# Designing an antibody Fv against an SprT-like protein

The target is an SprT-like domain-containing protein from a Rhodospirillaceae bacterium. Its site lies near the C-terminus, where strands bearing aromatic side chains adjoin an arginine-rich stretch.

Target sequence: MPATSSNGPAVAERRSGWRLGTVAEVAEEWLVADRLARAASLGAAYQDCLDSVVEADGRAAVQAGKAWPHDQRIVLHQELLKPGREEDRDSTFLHECAHILADRHYGKPCRHGPLWRATIVMLGELPTTHHEIPYLSRKAHASYIWTCVACGEEYPFVRKPRRRIRDCYCRHCGPDRGVLKQTVPA

Starting Fv: VH: EVQLVESGGGLVQPGGSLRLSCAASGFSISSVWMHWVRQAPGKGLEWVASIYAGDGTTSYADSVKGRFTISADTSKNTAYLQMNSLRAEDTAVYYCARGPEEFDGIVFIKPLFLYWGQGTLVTVSS VL: DIQMTQSPSSLSASVGDRVTITCRASQSIDDDLAWYQQKPGKAPKLLIYSASSLQSGVPSRFSGSRSGTDFTLTISSLQPEDFATYYCQQYYNYTTATFGQGTKVEIK

Predicted structure:
């Protein structure tokens, strides 16, 4: 990633994220390489997918994940990397891999059409996964986050809550332990 | 529609016991604070007890602590007030009241009474 | 305990009058004050919460205000259906709630 100067008219092409590795490396680390290998029959498209770069990013413009099949690039939202979110993480990763596999194999943008659906089923995934990550959607657009000091649960809000934080408690921890504090991003 | 229906009031002798029920409909009692508020004949309102059925947290007025027990049965969507060692000054209409619903997994703790039942009369007299 | 002193204890007014009821807290309670209306033989009904916020479905002729520990309920133009007893209630502490003694509003 080229560093541009802070001084001048060159717009810094900033990436807020970091590289996780190639698809091959990430699939091995997350123990989904066997599922991805089900697409080995797609030949060159499979190899192109394995060589693709996976990044993590936390910026509000990034959804759960996005693929650029032509550029061999996948970006995943950093919230998917937190402990306890492995099912959402792996499903999103394979979903984006399916975009690279399908588009490169069939030589055209497949979006969520029949060719992509066939590809994602080959990987052992349901073709409708993105709407089941509600914490990600709120987190991406939140201006206020209230965090439980006992369990660490985050409660994101788009607008400032009408109730005062001190009058509220975390449902999971109760009124004595479930003390809330406002945390960044504001 | 939110409804609260109290029952179980009646005439009881001093030192006696009585159990009030508050049957709720239109919402789950596990997501709100439930309250009992009483009004002696010709007098004002007095808070008695509160429960959050979601975690079992309770609170009582000093005038009833040790004598009254608030409870909830979420499978019946019903709150209860067990009243023991009743005294003449416990004579009142007993209202069941509901607080604000939780929002996004966060509970508002303060006793604001958004919805009320129609009340049940308890008379403690020899 | 936080005591709520309500005044007047009763008043008489004509339809169309501006009516003001006051409630004083014995200590600071922030804006944690509610106003309720109770008609004879009926349960109380919430009118105002957070000192000045109008509950849904309550006519706009009702309003609330705060100055320090003094709270005011105002009915800008009294209607026949406003004949009732009005109570203030503090909810500053979660372990207690206390009400004022009530103000009976009678229509001439």
């Amino acid at each position: 990633m080229p560093a541009t100067s802070s001084n001048g008219p060159a717009v810094a092409e900033r990436r807020s994220g970091w590289r996780l590795g190639t698809v091959a490396e990430v699939a091995e680390e997350w123990l989904v390489a066997d599922r991805l290998a089900r697409a080995a029959s797609l030949g060159a498209a499979y190899q192109d997918c394995l060589d693709s770069v996976v990044e993590a990013d936390g910026r509000a413009a990034v959804q759960a994940g996005k693929a650029w099949p032509h550029d061999q690039r996948i970006v995943l939202h950093q919230e998917l990397l937190k402990p306890g979110r492995e099912e959402d993480r792996d499903s999103t990763f394979l979903h984006e891999c399916a975009h690279i596999l399908a588009d490169r194999h069939y030589g055209k943008p497949c979006r969520h059409g029949p060719l992509w659906r066939a590809t994602i089923v080959m990987l052992g995934e349901l073709p409708t996964t993105h709407h089941e990550i509600p914490y990600l959607s709120r987190k991406a657009h939140a201006s206020y986050i209230w965090t439980c000091v006992a369990c660490g649960e985050e409660y994101p809000f788009v607008r400032k809550p009408r109730r005062r934080i001190r009058d509220c408690y975390c449902r999971h921890c109760g009124p004595d332990r479930g003390v809330l504090k406002q945390t960044v991003p504001a | 529609e939110v409804q609260l229906v109290e029952s179980g009031g009646g005439l009881v002798q001093p030192g006696g016991s009585l159990r009030l029920s508050c049957a709720a409909s239109g919402f789950s009692i596990s997501s709100v604070w439930m309250h009992w508020v009483r009004q002696a004949p010709g007098k004002g309102l007095e808070w008695v007890a509160s429960i959050y059925a979601g975690d079992g947290t309770t609170s009582y007025a000093d005038s009833v602590k040790g004598r009254f027990t608030i409870s909830a049965d979420t499978s019946k969507n019903t709150a209860y007030l067990q009243m023991n060692s009743l005294r003449a000054e416990d004579t009142a209409v007993y209202y069941c009241a509901r607080g604000p619903e939780e929002f996004d997994g966060i509970v508002f703790i303060k006793p604001l009474f958004l919805y009320w039942g129609q009340g049940t009369l308890v008379t403690v007299s020899s | 305990d936080i005591q709520m002193t309500q005044s007047p204890s009763s008043l008489s007014a004509s339809v169309g009058d501006r009516v003001t009821i006051t409630c004083r807290a014995s200590q600071s309670i922030d804006d944690d004050l509610a106003w309720y209306q109770q008609k004879p033989g009926k349960a109380p009904k919430l009118l105002i919460y957070s000192a000045s916020s109008l509950q849904s479905g309550v006519p706009s002729r009702f309003s609330g205000s705060r100055s320090g520990t003094d709270f005011t309920l105002t009915i800008s133009s009294l209607q026949p259906e406003d004949f009732a007893t009005y109570y203030c209630q503090q909810y500053y502490n979660y372990t207690t709630a206390t009400f004022g003694q009530g103000t009976k509003v009678e229509i001439k």

All structures and binding effects here were computed, not measured. Numbering runs sequentially along each chain; binder residues are marked VH or VL, and unmarked residues are the target's.

Initially, CDR-H3 made most contacts. VH Gly105, VH Val107 and VH Ile109 paired backbones with Arg171, Tyr169 and Asp167, while VH Ile106 nestled among Trp146, Tyr155, Phe157, Cys168 and Leu180. VL Asp30 and VL Asp32 formed salt bridges with Arg164.

1. Swapping in VH Asp104Glu + VH Phe108Ile left a much weaker predicted binder. The original side chains had rested against Phe157 and against Arg163 and Asp167, respectively; the variant could not be placed reliably. Isoleucine may cover that surface less well than a flat ring, though either mutation could be responsible.

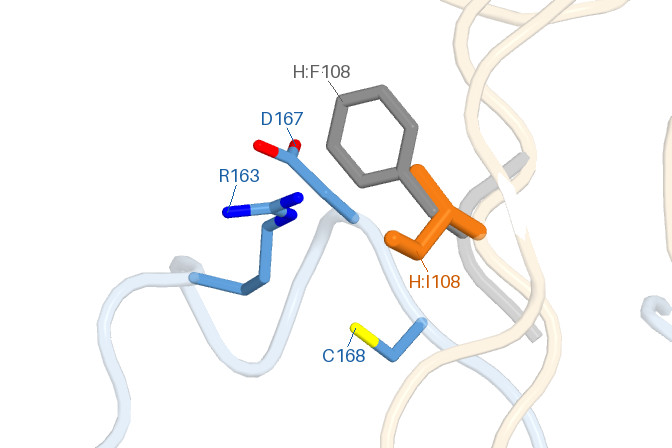
VH Phe108Ile near Arg163, Asp167 and Cys168, with the old side chain gray, the new orange and target residues blue. These views use one predicted model apiece and draw its polar contacts as dashes; the text counts only contacts that most of the models share.

2. Put simply, VH Gly105Ile + VL Asp30Trp made the modelled Fv stick far less tightly. No dependable pose emerged. Isoleucine could crowd the glycine's backbone bond to Arg171, while tryptophan cannot replace the aspartate's salt bridges to Arg164 and Arg166.

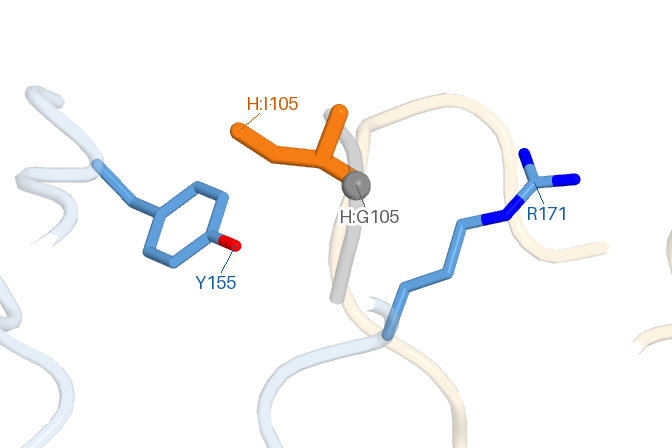
VH Gly105Ile overlaid on the earlier pose, near Tyr155 and Arg171.

3. Under VH Phe103Tyr + VH Phe108Pro, predicted binding was impaired. VH Phe103 had touched Phe157, Arg163 and Cys168, but the new contacts were uncertain. Proline removes an aromatic ring and constrains the backbone within the paired segment, making it the likelier culprit.

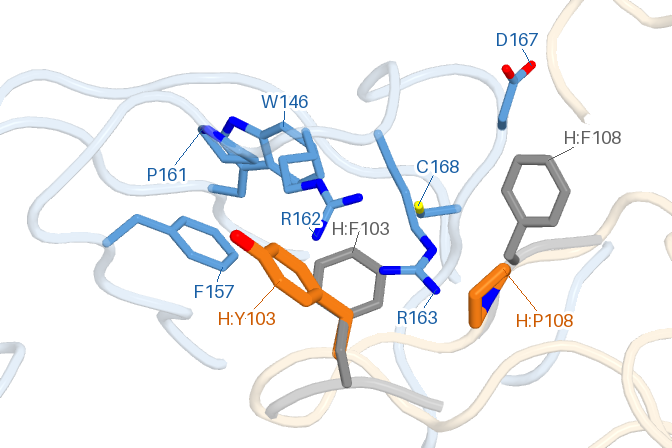
VH Phe103Tyr + VH Phe108Pro near Phe157, Arg163 and Asp167.

4. Given VH Glu102Asp, the variant was expected to roughly equal the best design so far. The shorter acid lost the packing and salt bridge with Arg171, suggesting that these contributed little. The starting design was kept.

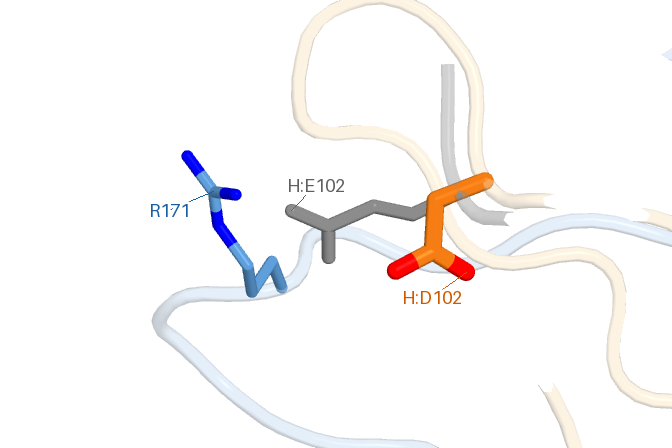
VH Glu102Asp beside Arg171.

5. Introducing VH Glu102Pro + VH Phe108Gln gave a far weaker binder in the prediction. Its position on the target was unresolved. Since the glutamate's Arg171 contact had seemed dispensable, proline's rigidity or the missing ring over Arg163 and Asp167 offered better explanations.

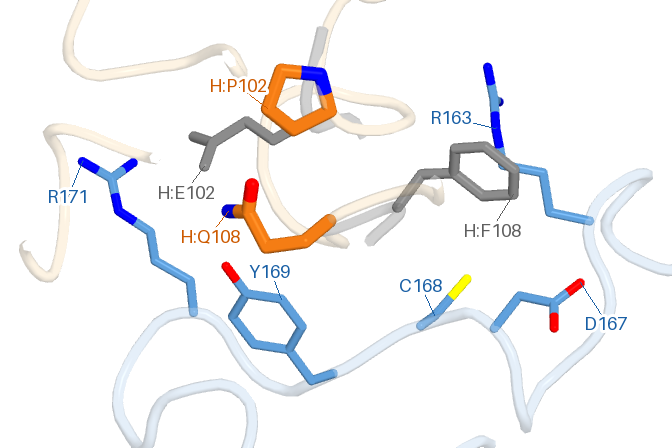
VH Glu102Pro + VH Phe108Gln overlaid on the earlier pose, near Arg163, Asp167 and Arg171.

6. VH Gly105Thr alone made the computed grip much looser. The backbone bond to Arg171 gave way to an uncertain pose. This position probably needs glycine's small size or unusual backbone freedom.

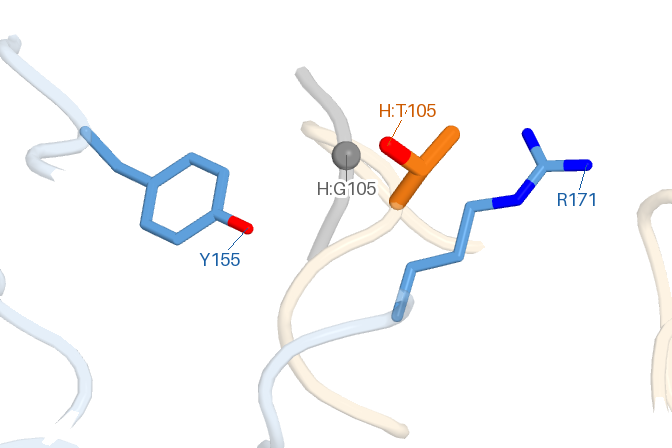
VH Gly105Thr overlaid on the earlier pose, near Tyr155 and Arg171.

7. With VH Phe103Glu + VH Phe108Tyr + VH Ile109Gln, predicted binding improved. The glutamate traded Phe157 and Cys168 contacts for a salt bridge with Arg162, suiting this basic stretch. The tyrosine still covered Arg163 and Asp167; the glutamine kept the Asp167 backbone bond and Tyr169 packing but lost Pro175. Their contributions were inseparable, and all three were carried forward.

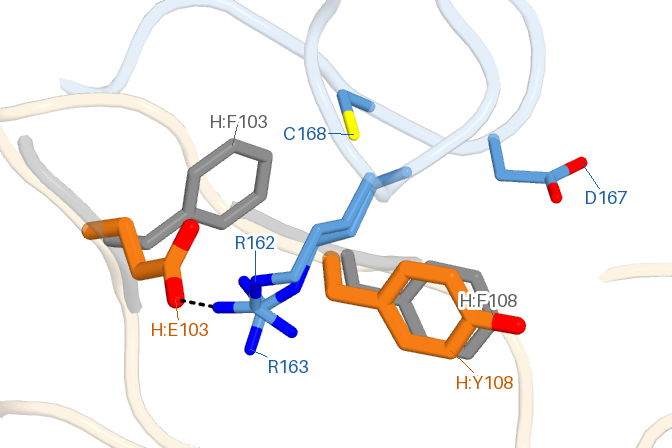
VH Phe103Glu + VH Phe108Tyr near Arg162, Arg163 and Asp167, with the old binder overlaid on the new pose.

8. Given VH Gly105Ala + VH Ile106Leu + VL Asp32Gly, the variant was expected to fall far short of the best design so far. It docked differently, losing the VH Gly105 bond to Arg171 and the VL Asp32 bridge to Arg164. The leucine bonded to Arg171 through its backbone instead of filling the hydrophobic patch. Any of these losses could have mattered.

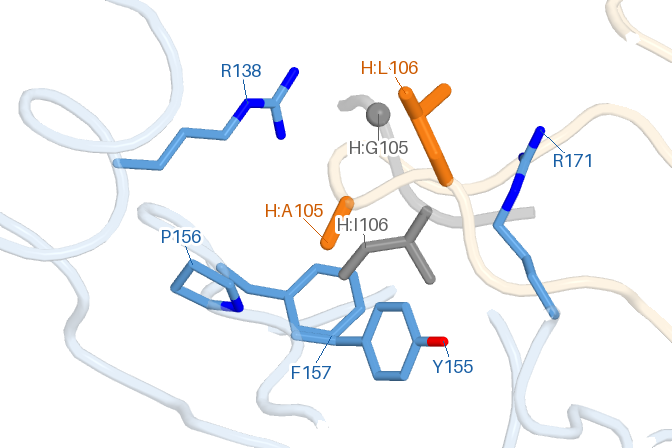
VH Gly105Ala + VH Ile106Leu near Tyr155, Phe157 and Arg171, with the old binder overlaid on the new pose.

9. Swapping in VH Gly54Tyr + VH Glu103Tyr produced a stronger predicted binder. In CDR-H2, VH Tyr54 reached Pro109 and Arg171, where glycine had made no lasting contact. VH Tyr103 exchanged the Arg162 salt bridge for packing on Phe157. The pose shifted, and the added aromatic surface apparently outweighed lost polar contacts, including the VH Asp104 bridge to Arg138. Both mutations were kept.

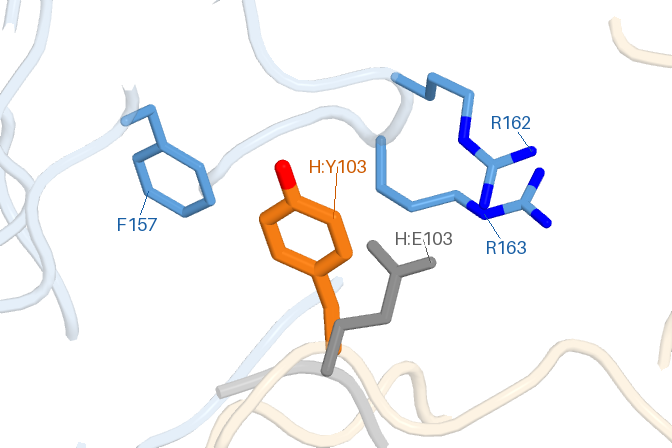
VH Glu103Tyr near Phe157, Arg162 and Arg163.

10. Put simply, VH Glu102Gln made the modelled Fv stick more tightly. The glutamate had by now lost steady contact, and glutamine only grazed Arg163. The benefit was probably indirect: as the pose shifted, VH Glu101 gained a backbone hydrogen bond to Arg163, and VH Tyr103 reached Trp146 and Pro161. This became the best design so far.

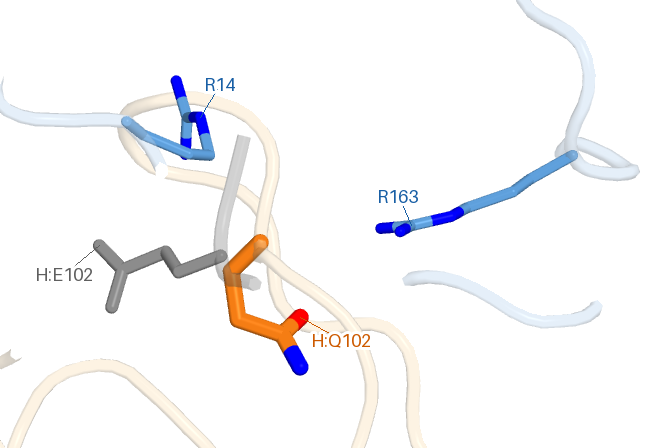
VH Glu102Gln near Arg14 and Arg163, with the old binder overlaid on the new pose.

11. Under VH Tyr103Phe + VH Tyr108Val + VL Asp31Glu, computed binding was severely impaired. Phenylalanine retained much of the packing but, lacking a hydroxyl, lost hydrogen bonds to the Arg162 and Arg163 backbone. The smaller valine kept Arg163 but lost Asp167 and Cys168. Either acid at VL 31 merely brushed Arg164, so the VH mutations seemed more likely responsible.

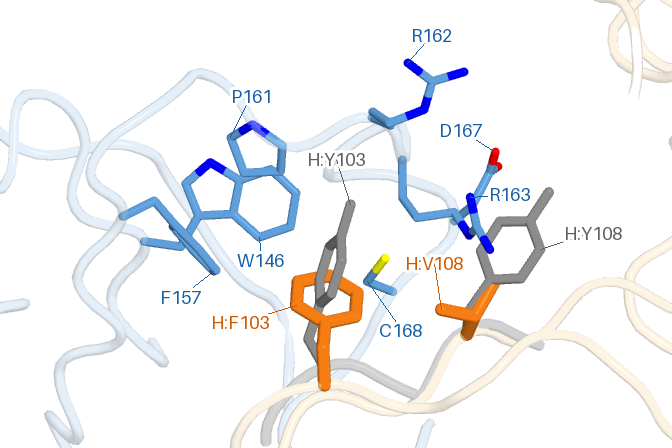
VH Tyr103Phe + VH Tyr108Val near Phe157, Arg162, Arg163 and Asp167.

12. Given VH Tyr108Asn + VL Asp32Leu, the variant was expected to trail the best design so far by a wide margin. No trustworthy pose was found. The pair removed both the ring covering Arg163, Asp167 and Cys168 and an acid paired with Arg164, leaving the blame undivided.

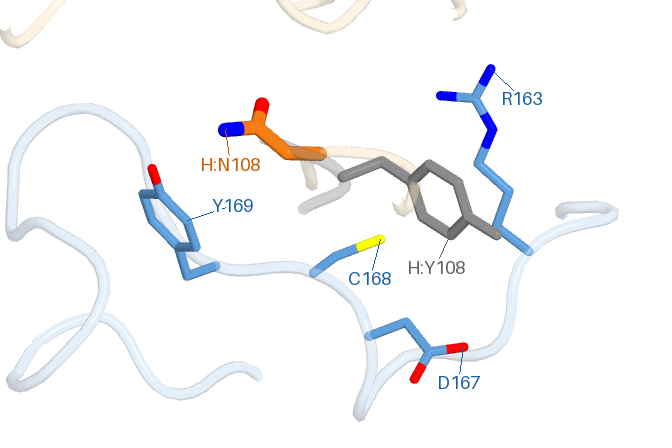
VH Tyr108Asn overlaid on the earlier pose, near Arg163, Asp167 and Cys168.

13. Substituting VH Asp55Tyr left a much weaker predicted binder. Where aspartate had only skimmed Tyr169, tyrosine packed on Cys173, Gly174 and Pro175 and hydrogen-bonded to nearby backbone. However, the VH Glu101 bond to Arg163 and the VL Asp30 bridge to Arg164 disappeared. New contacts at one edge may have cost better ones elsewhere.

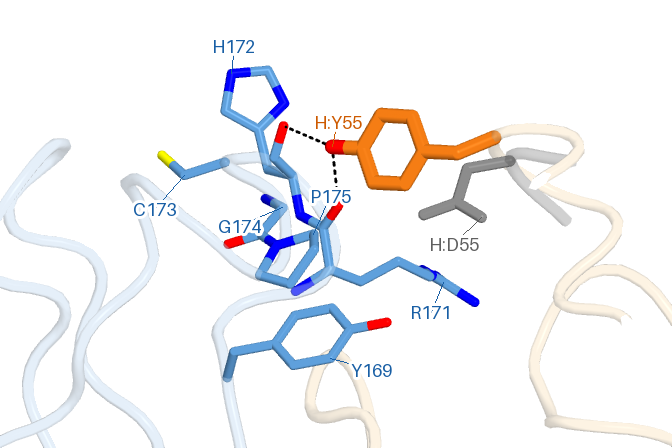
VH Asp55Tyr near Arg171, Cys173, Gly174 and Pro175.

14. VH Asp55Tyr + VH Tyr103Glu made the modelled Fv hold far less tightly. VH Tyr55 again engaged the loop around Gly174, and the same two polar contacts vanished. In a shifted pose, VH Glu103 kept none of the tyrosine's contacts. Because VH Asp55Tyr was already damaging alone, the glutamate's own cost remained unclear.

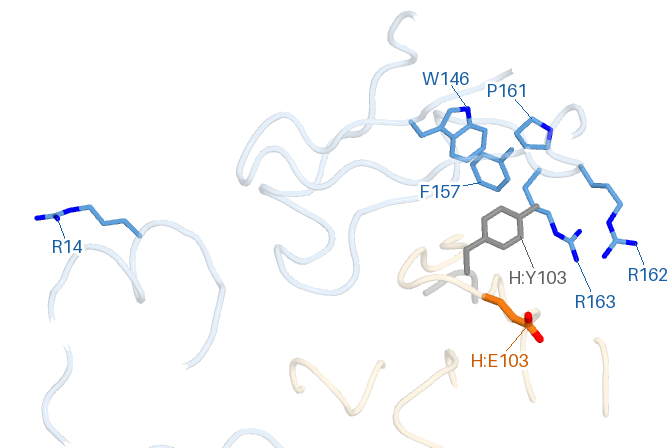
VH Tyr103Glu near Trp146, Phe157, Arg162 and Arg163.

15. With VH Arg98His, predicted binding was impaired. Neither side chain touched the target steadily, but the VH Glu101 bond to Arg163 gave way to packing by VH Pro100. The arginine may support CDR-H3 from its base.

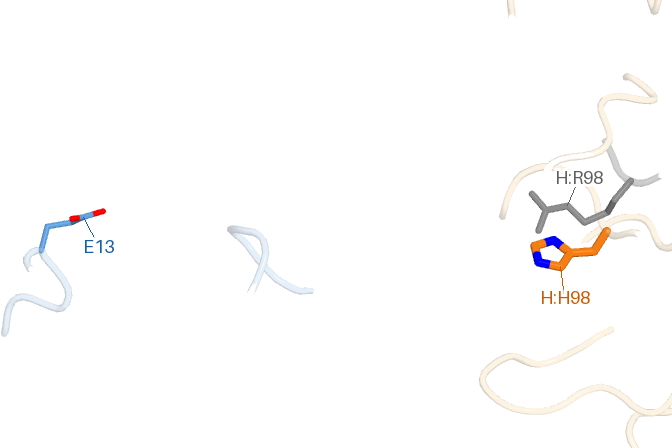
VH Arg98His near Glu13.

16. Given VH Phe27Tyr + VL Tyr94Glu, the variant was expected to fall short of the best design so far. VH 27 made no stable target contact either way, while VL 94 lost its hydrogen bond to the Arg166 backbone. The pose shifted, and VH Tyr103 lost Trp146 and its Arg163 hydrogen bond. The VL mutation was the likelier cause, though it was not tested alone.

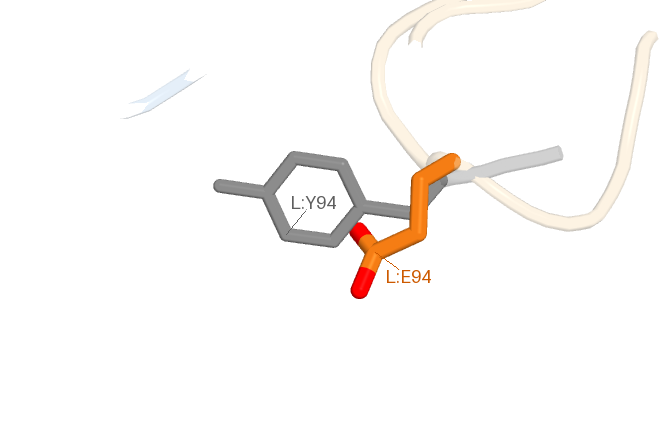
VL Tyr94Glu, with the old binder overlaid on the new pose and no target residue close enough to draw.

Variant 10 was the best overall, with a confidently modelled interface and far stronger predicted binding than the start. It carried VH Gly54Tyr + VH Glu102Gln + VH Phe103Tyr + VH Phe108Tyr + VH Ile109Gln.

Final Fv: VH: EVQLVESGGGLVQPGGSLRLSCAASGFSISSVWMHWVRQAPGKGLEWVASIYAYDGTTSYADSVKGRFTISADTSKNTAYLQMNSLRAEDTAVYYCARGPEQYDGIVYQKPLFLYWGQGTLVTVSS VL: DIQMTQSPSSLSASVGDRVTITCRASQSIDDDLAWYQQKPGKAPKLLIYSASSLQSGVPSRFSGSRSGTDFTLTISSLQPEDFATYYCQQYYNYTTATFGQGTKVEIK

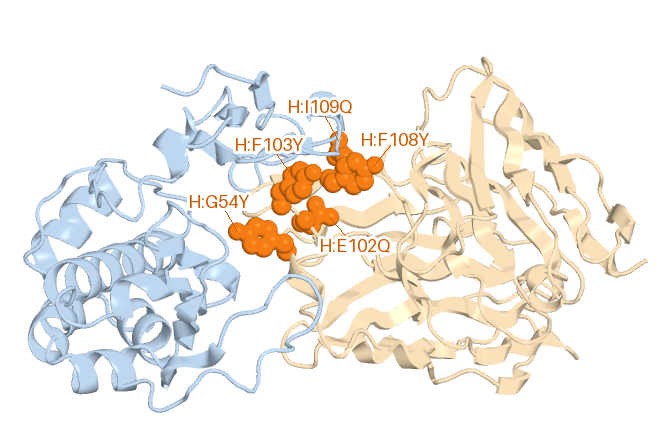
The final complex, with the target pale blue, the binder pale orange and side chains differing from the start as orange spheres.

For this target, the predictions favor a CDR-H3 that pairs backbones with Asp167, Tyr169 and Arg171, keeping glycine at VH 105 and isoleucine at VH 106 for the hydrophobic patch. They favor tyrosine at VH 103 for combined packing and hydrogen bonding, an aromatic ring at VH 108, and neutral glutamine at VH 102. Around this core, the best design had VH Tyr54 on Arg171, VH Lys110 paired with Asp167, acids at VL 30 and VL 32 facing the arginines, and VL Tyr94 bonded to Arg166. The predictions argue against side chains at VH 105, tyrosine at VH 55 and histidine at VH 98. Non-aromatic residues at VH 108 and removal of either VL acid also look risky, although these were tried only alongside other mutations.